Mutating a minibinder against a bacterial FMN-dependent NADH:quinone oxidoreductase

The site on this bacterial enzyme, an FMN-dependent NADH:quinone oxidoreductase, mixes greasy side chains with charged ones along its helices and loops. A binder has to cover the former while leaving the latter either a partner or access to water. All the structures and binding changes described here are computed predictions rather than observations.

The target sequence is: MRILLINASPRQRLASSYLIAEQLINEVFCASSIIDELDVTSLPPIDIDYAMALCSQGLVTDESKGSLALSNSLISSLTLADIVIVTSPIHNFSLPSGLKCWIDHVVRVGRTFEVSKERKIGTLKSKPVYIIASAGGYFKGDQAYQPDFFTPYLREIFSVIGLNDVYVFILEGSARKADALAKKMDYITEEIRSHLKKHYSSILL

The starting binder, of 76 residues, is: SRERRRLLRALARWLRRNRRRYPRRLDIVEKIAEAGDDGNEEHNTVVQIILYFLAKQGNKEVQRIYREYKRWMDRR

Co-folded model of the target and the binder:
Amino acid sequence: MRILLINASPRQRLASSYLIAEQLINEVFCASSIIDELDVTSLPPIDIDYAMALCSQGLVTDESKGSLALSNSLISSLTLADIVIVTSPIHNFSLPSGLKCWIDHVVRVGRTFEVSKERKIGTLKSKPVYIIASAGGYFKGDQAYQPDFFTPYLREIFSVIGLNDVYVFILEGSARKADALAKKMDYITEEIRSHLKKHYSSILL
Amino acid sequence: SRERRRLLRALARWLRRNRRRYPRRLDIVEKIAEAGDDGNEEHNTVVQIILYFLAKQGNKEVQRIYREYKRWMDRR
């Protein structure tokens, strides 16, 4: 079994979201699982070679050049994965730049979706997507309210490429208090275990 | 912050005795301890996550450090 672990945190492996994902992998998934870990904070953005390739009709494009080659490699990793885990902060109510960069590379007509009669139809084989995010503030409760554009955007964009089985867990500021954090960790672990047991029982420890 | 520093040192000592199993956790805790209490709430969250999972393994010293760290977090 192959797990794609996408780390979008500028804190890299020191990020709380990453540590949660790492511990969940050890507690929930098969010990023989292959972890394909990707740090998206250093991905180069799409470039002119990529843009020209997407605009081409009938032209031969060198897919081994520029960000098109990187895009092909990232799509390959995503296609081969049996499970996707995303660890990310929430910046400015939404995705950090590295995660958006990864999205730009992997959402491609003719590779991860097709267009038919003005509809986008995802082409990836169905697989679970677990998103563990950290936020410095609160989306509700007794602190300042912040809107959540992170969750609905990610659900939509994964759906475009055929990944509809998306679970989002947000570690908010209130969950960083001692007892709240422990409860949140228990909740995340049991939600993922229950989902896998119901739909993907061959993956469980 | 003197209590926090003491607790981080206690956790680091335990991790050094167990470094074969948890070499990366030791490195993380030592880096957080060296950085000091710079107001970085992410560091405190990371320490609590490490303690949470290690305490689930049943070691009484780690469970004590976890309880004391939680109390420090609540009082500060």
């Amino acid at each position: 079994m192959r797990i794609l672990l996408i780390n979008a945190s500028p804190r890299q492996r020191l990020a709380s979201s990453y540590l949660i994902a790492e511990q969940l992998i050890n507690e929930v998934f098969c010990a023989s699982s292959i972890i394909d870990e990707l740090d998206v904070t250093s991905l180069p953005p799409i470039d002119i070679d990529y843009a020209m390739a997407l605009c081409s009709q009938g032209l031969v494009t060198d897919e081994s050049k520029g960000s098109l080659a990187l895009s092909n490699s990232l799509i390959s990793s995503l296609t081969l994965a049996d499970i996707v885990i995303v660890t990310s902060p929430i910046h400015n109510f939404s995705l950090p730049s590295g995660l958006k960069c990864w999205i730009d590379h992997v959402v491609r007509v003719g590779r991860t979706f097709e267009v038919s009669k003005e509809r986008k139809i995802g082409t990836l084989k169905s697989k679970p997507v677990y998103i563990i995010a950290s936020a410095g503030g609160y989306f509700k409760g007794d602190q300042a309210y912040q809107p959540d554009f992170f969750t609905p955007y990610l659900r939509e964009i994964f759906s475009v490429i055929g990944l509809n089985d998306v679970y989002v867990f947000i570690l908010e500021g209130s969950a960083r208090k001692a007892d709240a954090l422990a409860k949140k960790m228990d909740y995340i672990t049991e939600e993922i275990r229950s989902h896998l047991k119901k739909h993907y029982s061959s993956i469980l420890l | 912050s003197r209590e926090r520093r003491r607790l981080l040192r206690a956790l680091a000592r335990w991790l050094r005795r167990n470094r074969r199993r948890y070499p990366r956790r030791l490195d993380i805790v030592e880096k957080i301890a060296e950085a000091g209490d710079d107001g970085n709430e992410e560091h405190n969250t990371v320490v609590q996550i490490i303690l949470y999972f290690l305490a689930k393994q049943g070691n009484k010293e780690v469970q004590r450090i976890y309880r004391e760290y939680k109390r420090w977090m609540d009082r500060r």

At the outset, the binder's second helix sets Arg24 and Arg25 against target Glu22. Its third helix runs Glu42, Val46, Ile49, Tyr52 and Phe53 across the site, from target Arg11 to Asp186, while Lys70 on its fourth helix touches target Ala178. Each mutant is compared with the baseline, the best design so far. Mutations always refer to the binder.

With Q48M and I49H, both in the third helix, the binder is predicted to grip the target worse. Gln48 gives up a hydrogen bond to the backbone of target Arg176, and its methionine replacement rests on target Ala178. His49 lies against target Leu19 and Met185, where isoleucine met Ser16 and Ile20. A polar ring may suit those greasy neighbours poorly, but the whole pose also shifts, leaving the cause uncertain.

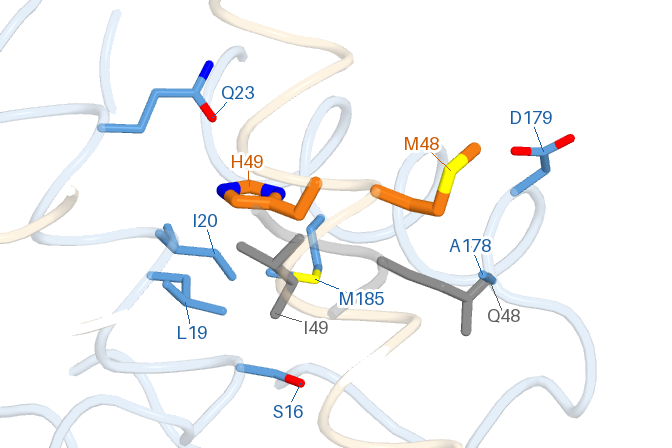
Q48M and I49H near target Leu19, Ala178 and Met185, with old side chains gray, new ones orange and target residues blue. Only one of the repeated predictions is pictured each time, with dashes for its possible hydrogen bonds; a bond that most other predictions lack is treated as absent in the text.

The model suggests that K70L leaves affinity where it was. Leucine rests on target Ala178 just as lysine did, so a positive charge here seems dispensable in this pose. The baseline keeps lysine.

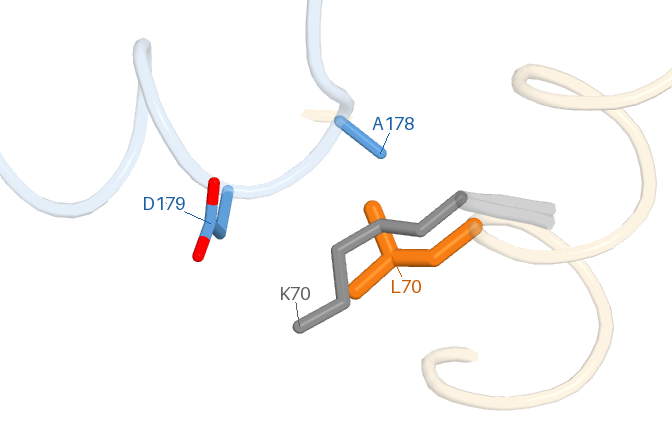
K70L beside target Ala178 and Asp179.

By the model's reckoning, the Q48Y and K70R mutant binds about as well as the baseline. Tyr48 hydrogen-bonds to the backbone of target Ala178 and spreads over Leu181, Ala182 and Met185, while Arg70 forms a salt bridge with target Asp179. Binder Arg24, however, loses its hydrogen bond to target Arg13 and sits near that like charge. Gains and losses may cancel, and neither mutation is kept.

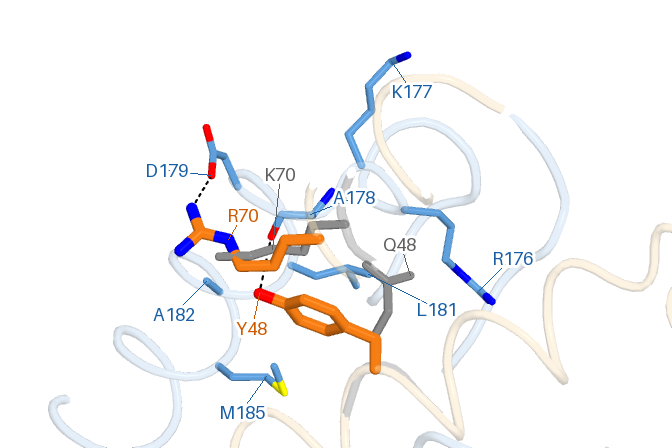
Q48Y and K70R with target Ala178, Asp179, Leu181 and Met185.

The predicted interaction benefits from R25W, in the second helix. Arginine's salt bridge with target Glu22 gives way to an indole ring lying against target Glu22 and Gln23. The pose shifts, and binder Arg24 settles against target Glu22 and Ile35 while keeping its own salt bridge. With the acid still paired, a broad ring covering the helix plausibly offers more than another charge. This mutant becomes the baseline.

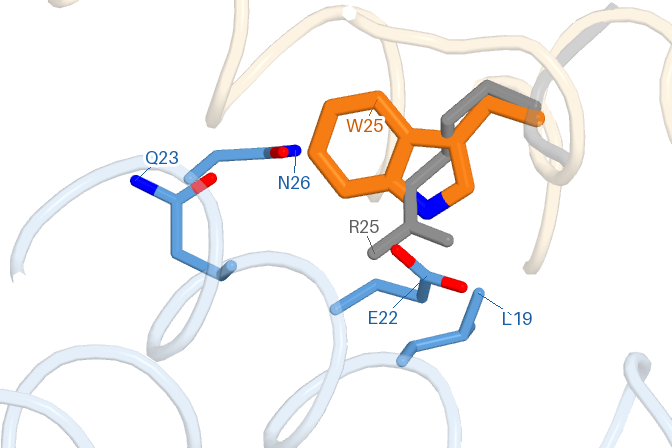
R25W near target Glu22 and Gln23, with the old binder laid onto the new pose.

With R24S and Y52D, the predicted grip is far worse. The model cannot place this binder with confidence, so no new contacts can be described. Serine removes the charge that paired with target Glu22, and aspartate puts an acid where the tyrosine ring lay on target Ala182 and Asp186. Either change could be responsible.

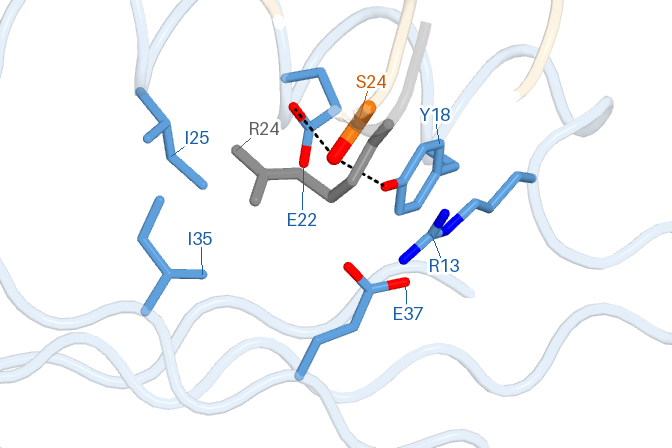
R24S with target Arg13, Glu22 and Ile35.

The model suggests that R24M with F53H leaves affinity much lower. Met24 lies against target Tyr18 and Glu22 but cannot form arginine's salt bridge. In the third helix, Phe53 covered target Gln23, Met185 and Asp186, whereas histidine keeps only Gln23, to which it hydrogen-bonds. The new bond evidently does not make up for the combined losses.

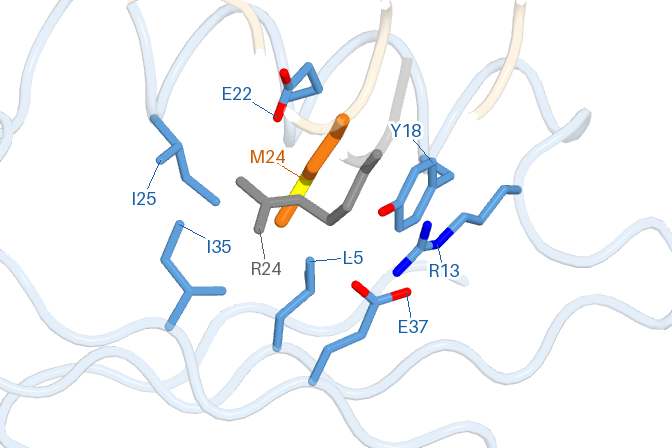
R24M with target Arg13, Tyr18 and Glu22.

By the model's reckoning, F53N with K56Y makes a far weaker binder. Asn53 likewise hydrogen-bonds to target Gln23 and lets go of Met185 and Asp186. Lys56, which in this baseline pairs with target Asp186, becomes a tyrosine with no lasting contact. Nonpolar cover and a salt bridge thus disappear together.

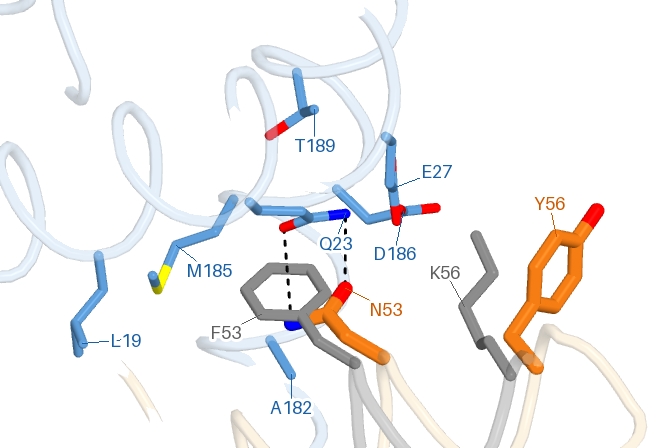
F53N and K56Y near target Gln23, Met185 and Asp186.

The modelled interaction benefits from D38E with Q57A. Position 38, in a loop, has no settled contact before or after, and alanine at 57 merely removes a glancing touch on target Gln23. Binder Lys70 gains a salt bridge with target Asp179, but that also appeared in the two preceding mutants, so the contacts do not really explain the gain. Both mutations join the baseline.

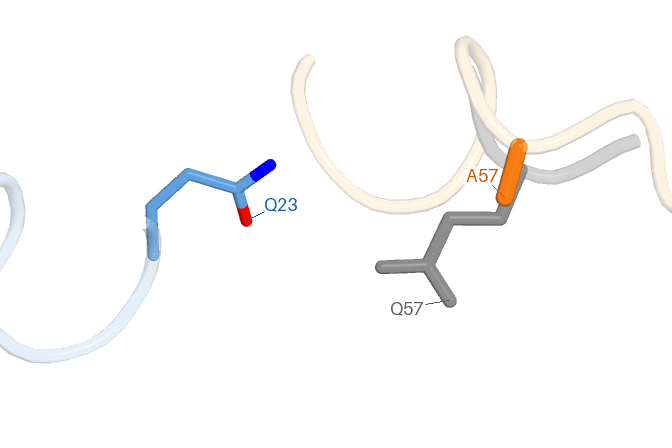
Q57A near target Gln23.

With H43R and F53L, the binder is expected to grip worse. Position 43, in the third helix, only grazes target Leu14 with either side chain. Leu53 still meets target Gln23 and Asp186 but no longer lies on Met185. That loss is the likelier cause, although this pair cannot establish it.

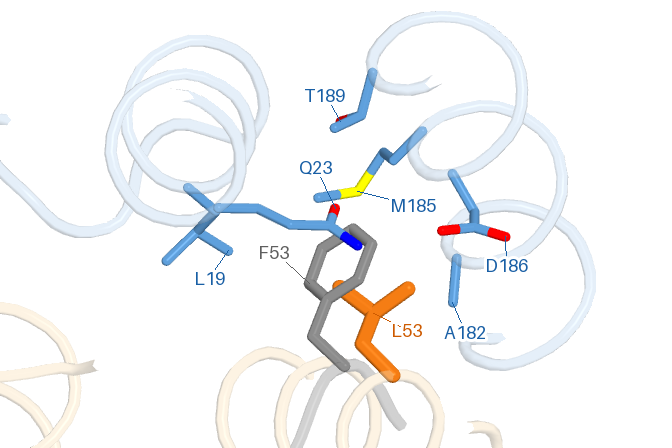
F53L with target Gln23, Met185 and Asp186.

The model puts affinity far lower after I32L and E42D. Position 32, in the second helix, brushes target Leu14 either way. Asp42 keeps the salt bridge to target Arg11 but, being one carbon shorter, loses glutamate's contact with Leu14. At the other end of the site, binder Tyr52 and Lys56 lose their packing against target Asp186. Perhaps the shorter acid seats the whole third helix differently.

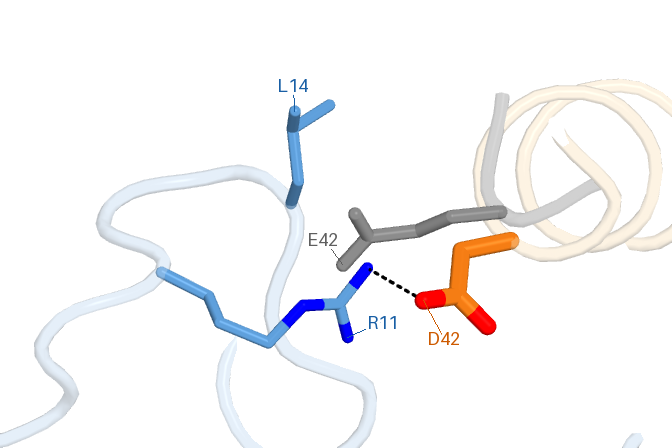
E42D beside target Arg11 and Leu14.

By the model's reckoning, the L11F and I28L mutant is a stronger binder than the baseline. Position 11, in the first helix, makes no consistent target contact, and Leu28, in the second, rests on target Arg13 as isoleucine did. Binder His43 now packs against target Leu14, and Lys70 against Asp179. Leucine favors helices more than isoleucine does, and phenylalanine may alter the binder's internal packing, but neither can be credited alone. Both are carried forward.

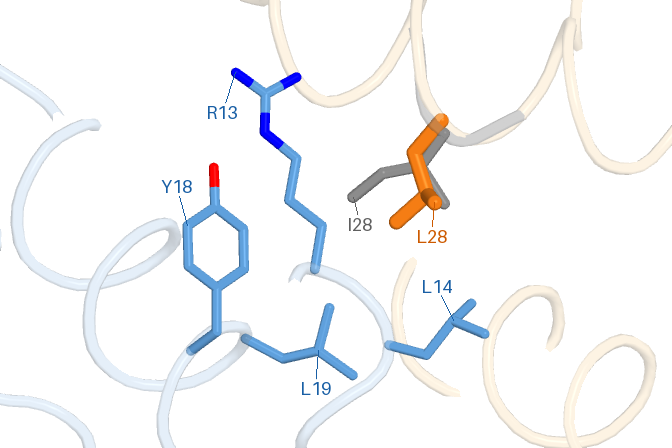
I28L near target Arg13 and Leu14.

The predicted interaction suffers badly with I32R and Y66D. Arg32 finds no stable partner on the target. In the fourth helix, Tyr66 hydrogen-bonded to target Asp179, whereas aspartate makes no lasting contact and may be repelled by that acid. The second helix also loosens, as binder Asp27 and Leu28 release target Arg13 and Trp25 leaves target Leu19.

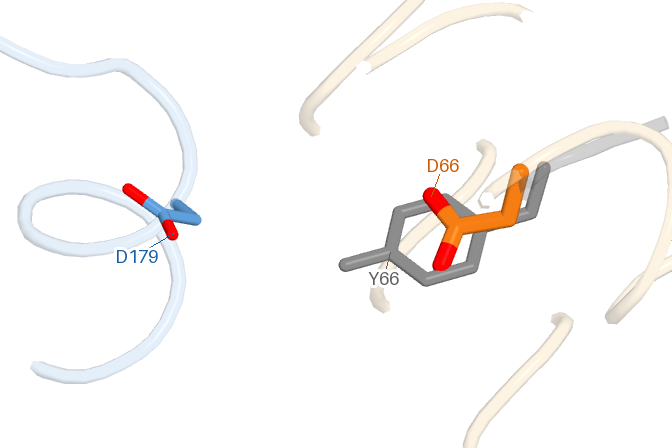
Y66D near target Asp179.

With L28N and F53D, the computed grip is much worse. Asn28 stays against target Arg13 and adds a hydrogen bond to its backbone. Asp53 keeps target Gln23 but abandons Met185 and places a negative charge near target Glu27 and Asp186. Repulsion on top of lost nonpolar contact probably accounts for much of the decline.

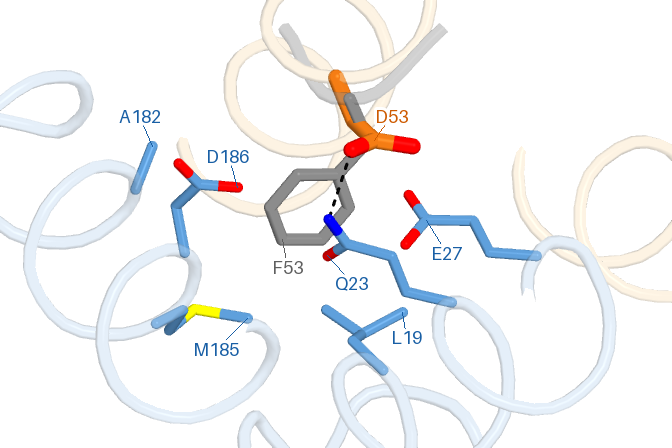
F53D with target Gln23, Glu27, Met185 and Asp186.

The model suggests that Q48V with I50M leaves affinity far lower. Gln48 in this baseline rests on target Ala178 and hydrogen-bonds to Asp179, and valine keeps only the first contact. Binder Tyr66 loses its bond to Asp179 too. Its third-helix companion mutation changes little directly, since position 50 skims target Leu19 either way. Leaving Asp179 less well partnered may be costly.

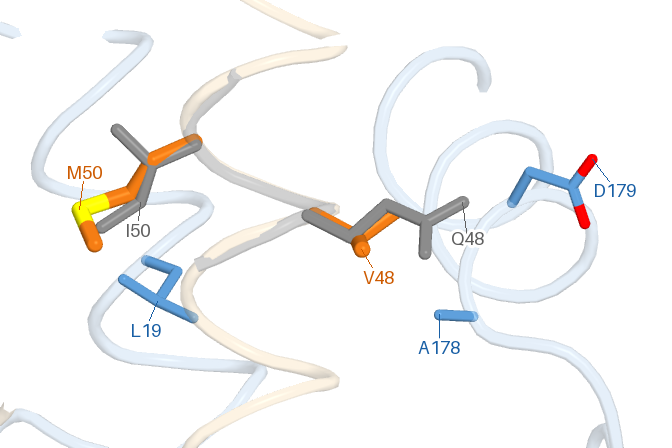
Q48V and I50M near target Leu19, Ala178 and Asp179.

By the model's reckoning, W25A with I49V gives a much weaker binder. Alanine loses tryptophan's hold on target Leu19 and Glu22. Ile49 bridged two target helices, touching Leu19 on one and Leu181, Ala182 and Met185 on the other, while valine meets only Leu19 and Ile20. The pose shifts, and binder Glu42 and Val46 return to target Ser16, as in the starting design. This suggests that bulk at one or both mutated positions holds the newer pose.

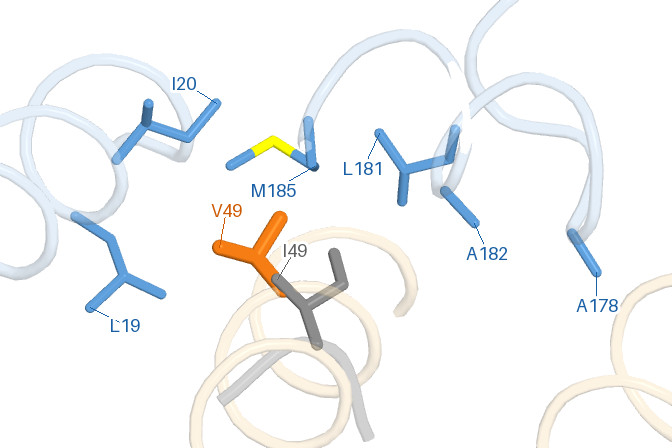
I49V among target Leu19, Ile20, Leu181 and Met185.

The predicted interaction suffers with F53L alone. Leucine again touches target Gln23 and Asp186 but not Met185, and binder Trp25 slips off target Leu19. This time the loss belongs to a single mutation. Being hydrophobic is apparently not enough here, and the reach and flat face of the phenyl ring seem to matter.

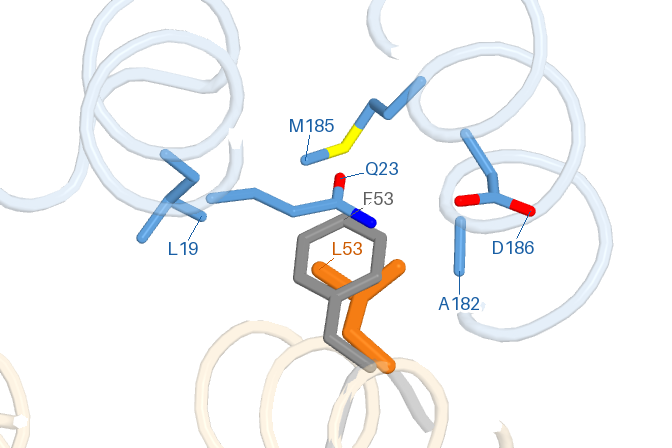
F53L with target Leu19, Gln23, Met185 and Asp186.

With R24G and W25A, the binder is predicted to grip far worse. Gly24 has no side chain to pair with target Glu22 or lie against Arg13. Ala25 makes a backbone hydrogen bond with target Glu22 but leaves Leu19. The second helix thus loses both its large contact residues here, and glycine may also make it less stable.

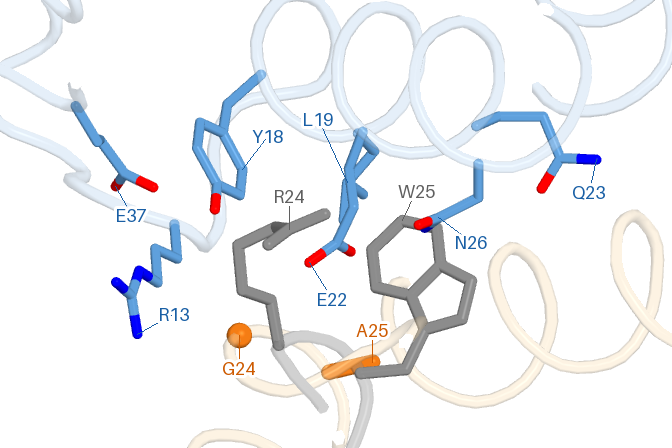
R24G and W25A near target Arg13, Leu19 and Glu22.

The model suggests that H43E with F53A lowers affinity greatly. Glu43 only brushes target Leu14, on which histidine rested, and Ala53 scarcely reaches target Gln23 and Met185. Binder Arg24 gains a salt bridge with target Glu37, without rescuing the mutant. The result fits the other replacements of Phe53, though the change at 43 may contribute.

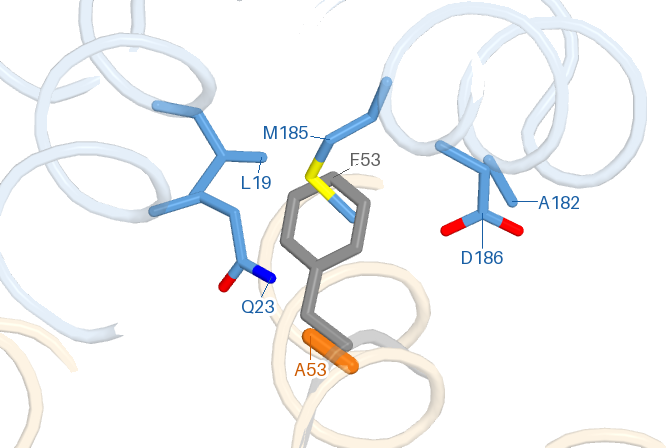
F53A with target Gln23, Met185 and Asp186.

The best design carries L11F, R25W, I28L, D38E and Q57A. It is predicted to bind far better than the starting binder, and the model is confident of its interface.

Its sequence is: SRERRRLLRAFARWLRRNRRRYPRWLDLVEKIAEAGDEGNEEHNTVVQIILYFLAKAGNKEVQRIYREYKRWMDRR

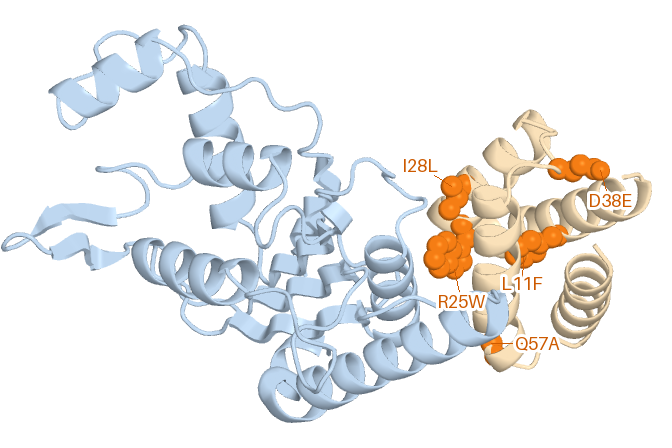
The final complex, with the target pale blue, the binder pale orange and the side chains that differ from the start as orange spheres.

The predictions favor a binder with large nonpolar side chains at the centre of this site. The clearest evidence is for tryptophan at binder position 25, covering target Leu19 and Glu22, and phenylalanine at 53, spanning target Gln23, Met185 and Asp186, since each was tested by a single mutation. Ile49, which links target Leu19 with Met185, and Tyr52, which lies on target Ala182 and Lys183, also look worth keeping, though they were changed only in pairs.

Around that centre, the predictions favor partners for the target's charges. The binder offers Arg24 to Glu22, Asp27 to Arg13, Glu42 to Arg11 and Lys56 to Asp186, while its Gln48 and Tyr66 hydrogen-bond to target Asp179. Position 70 seems more forgiving, at least in the starting pose. The model disfavors mutants that shrink the central side chains, trade their packing for polar contacts, remove Arg24, or place acids near target Glu27, Asp179 or Asp186. An added hydrogen bond or salt bridge is no guarantee of better predicted binding, and mutations with little direct contact can still matter.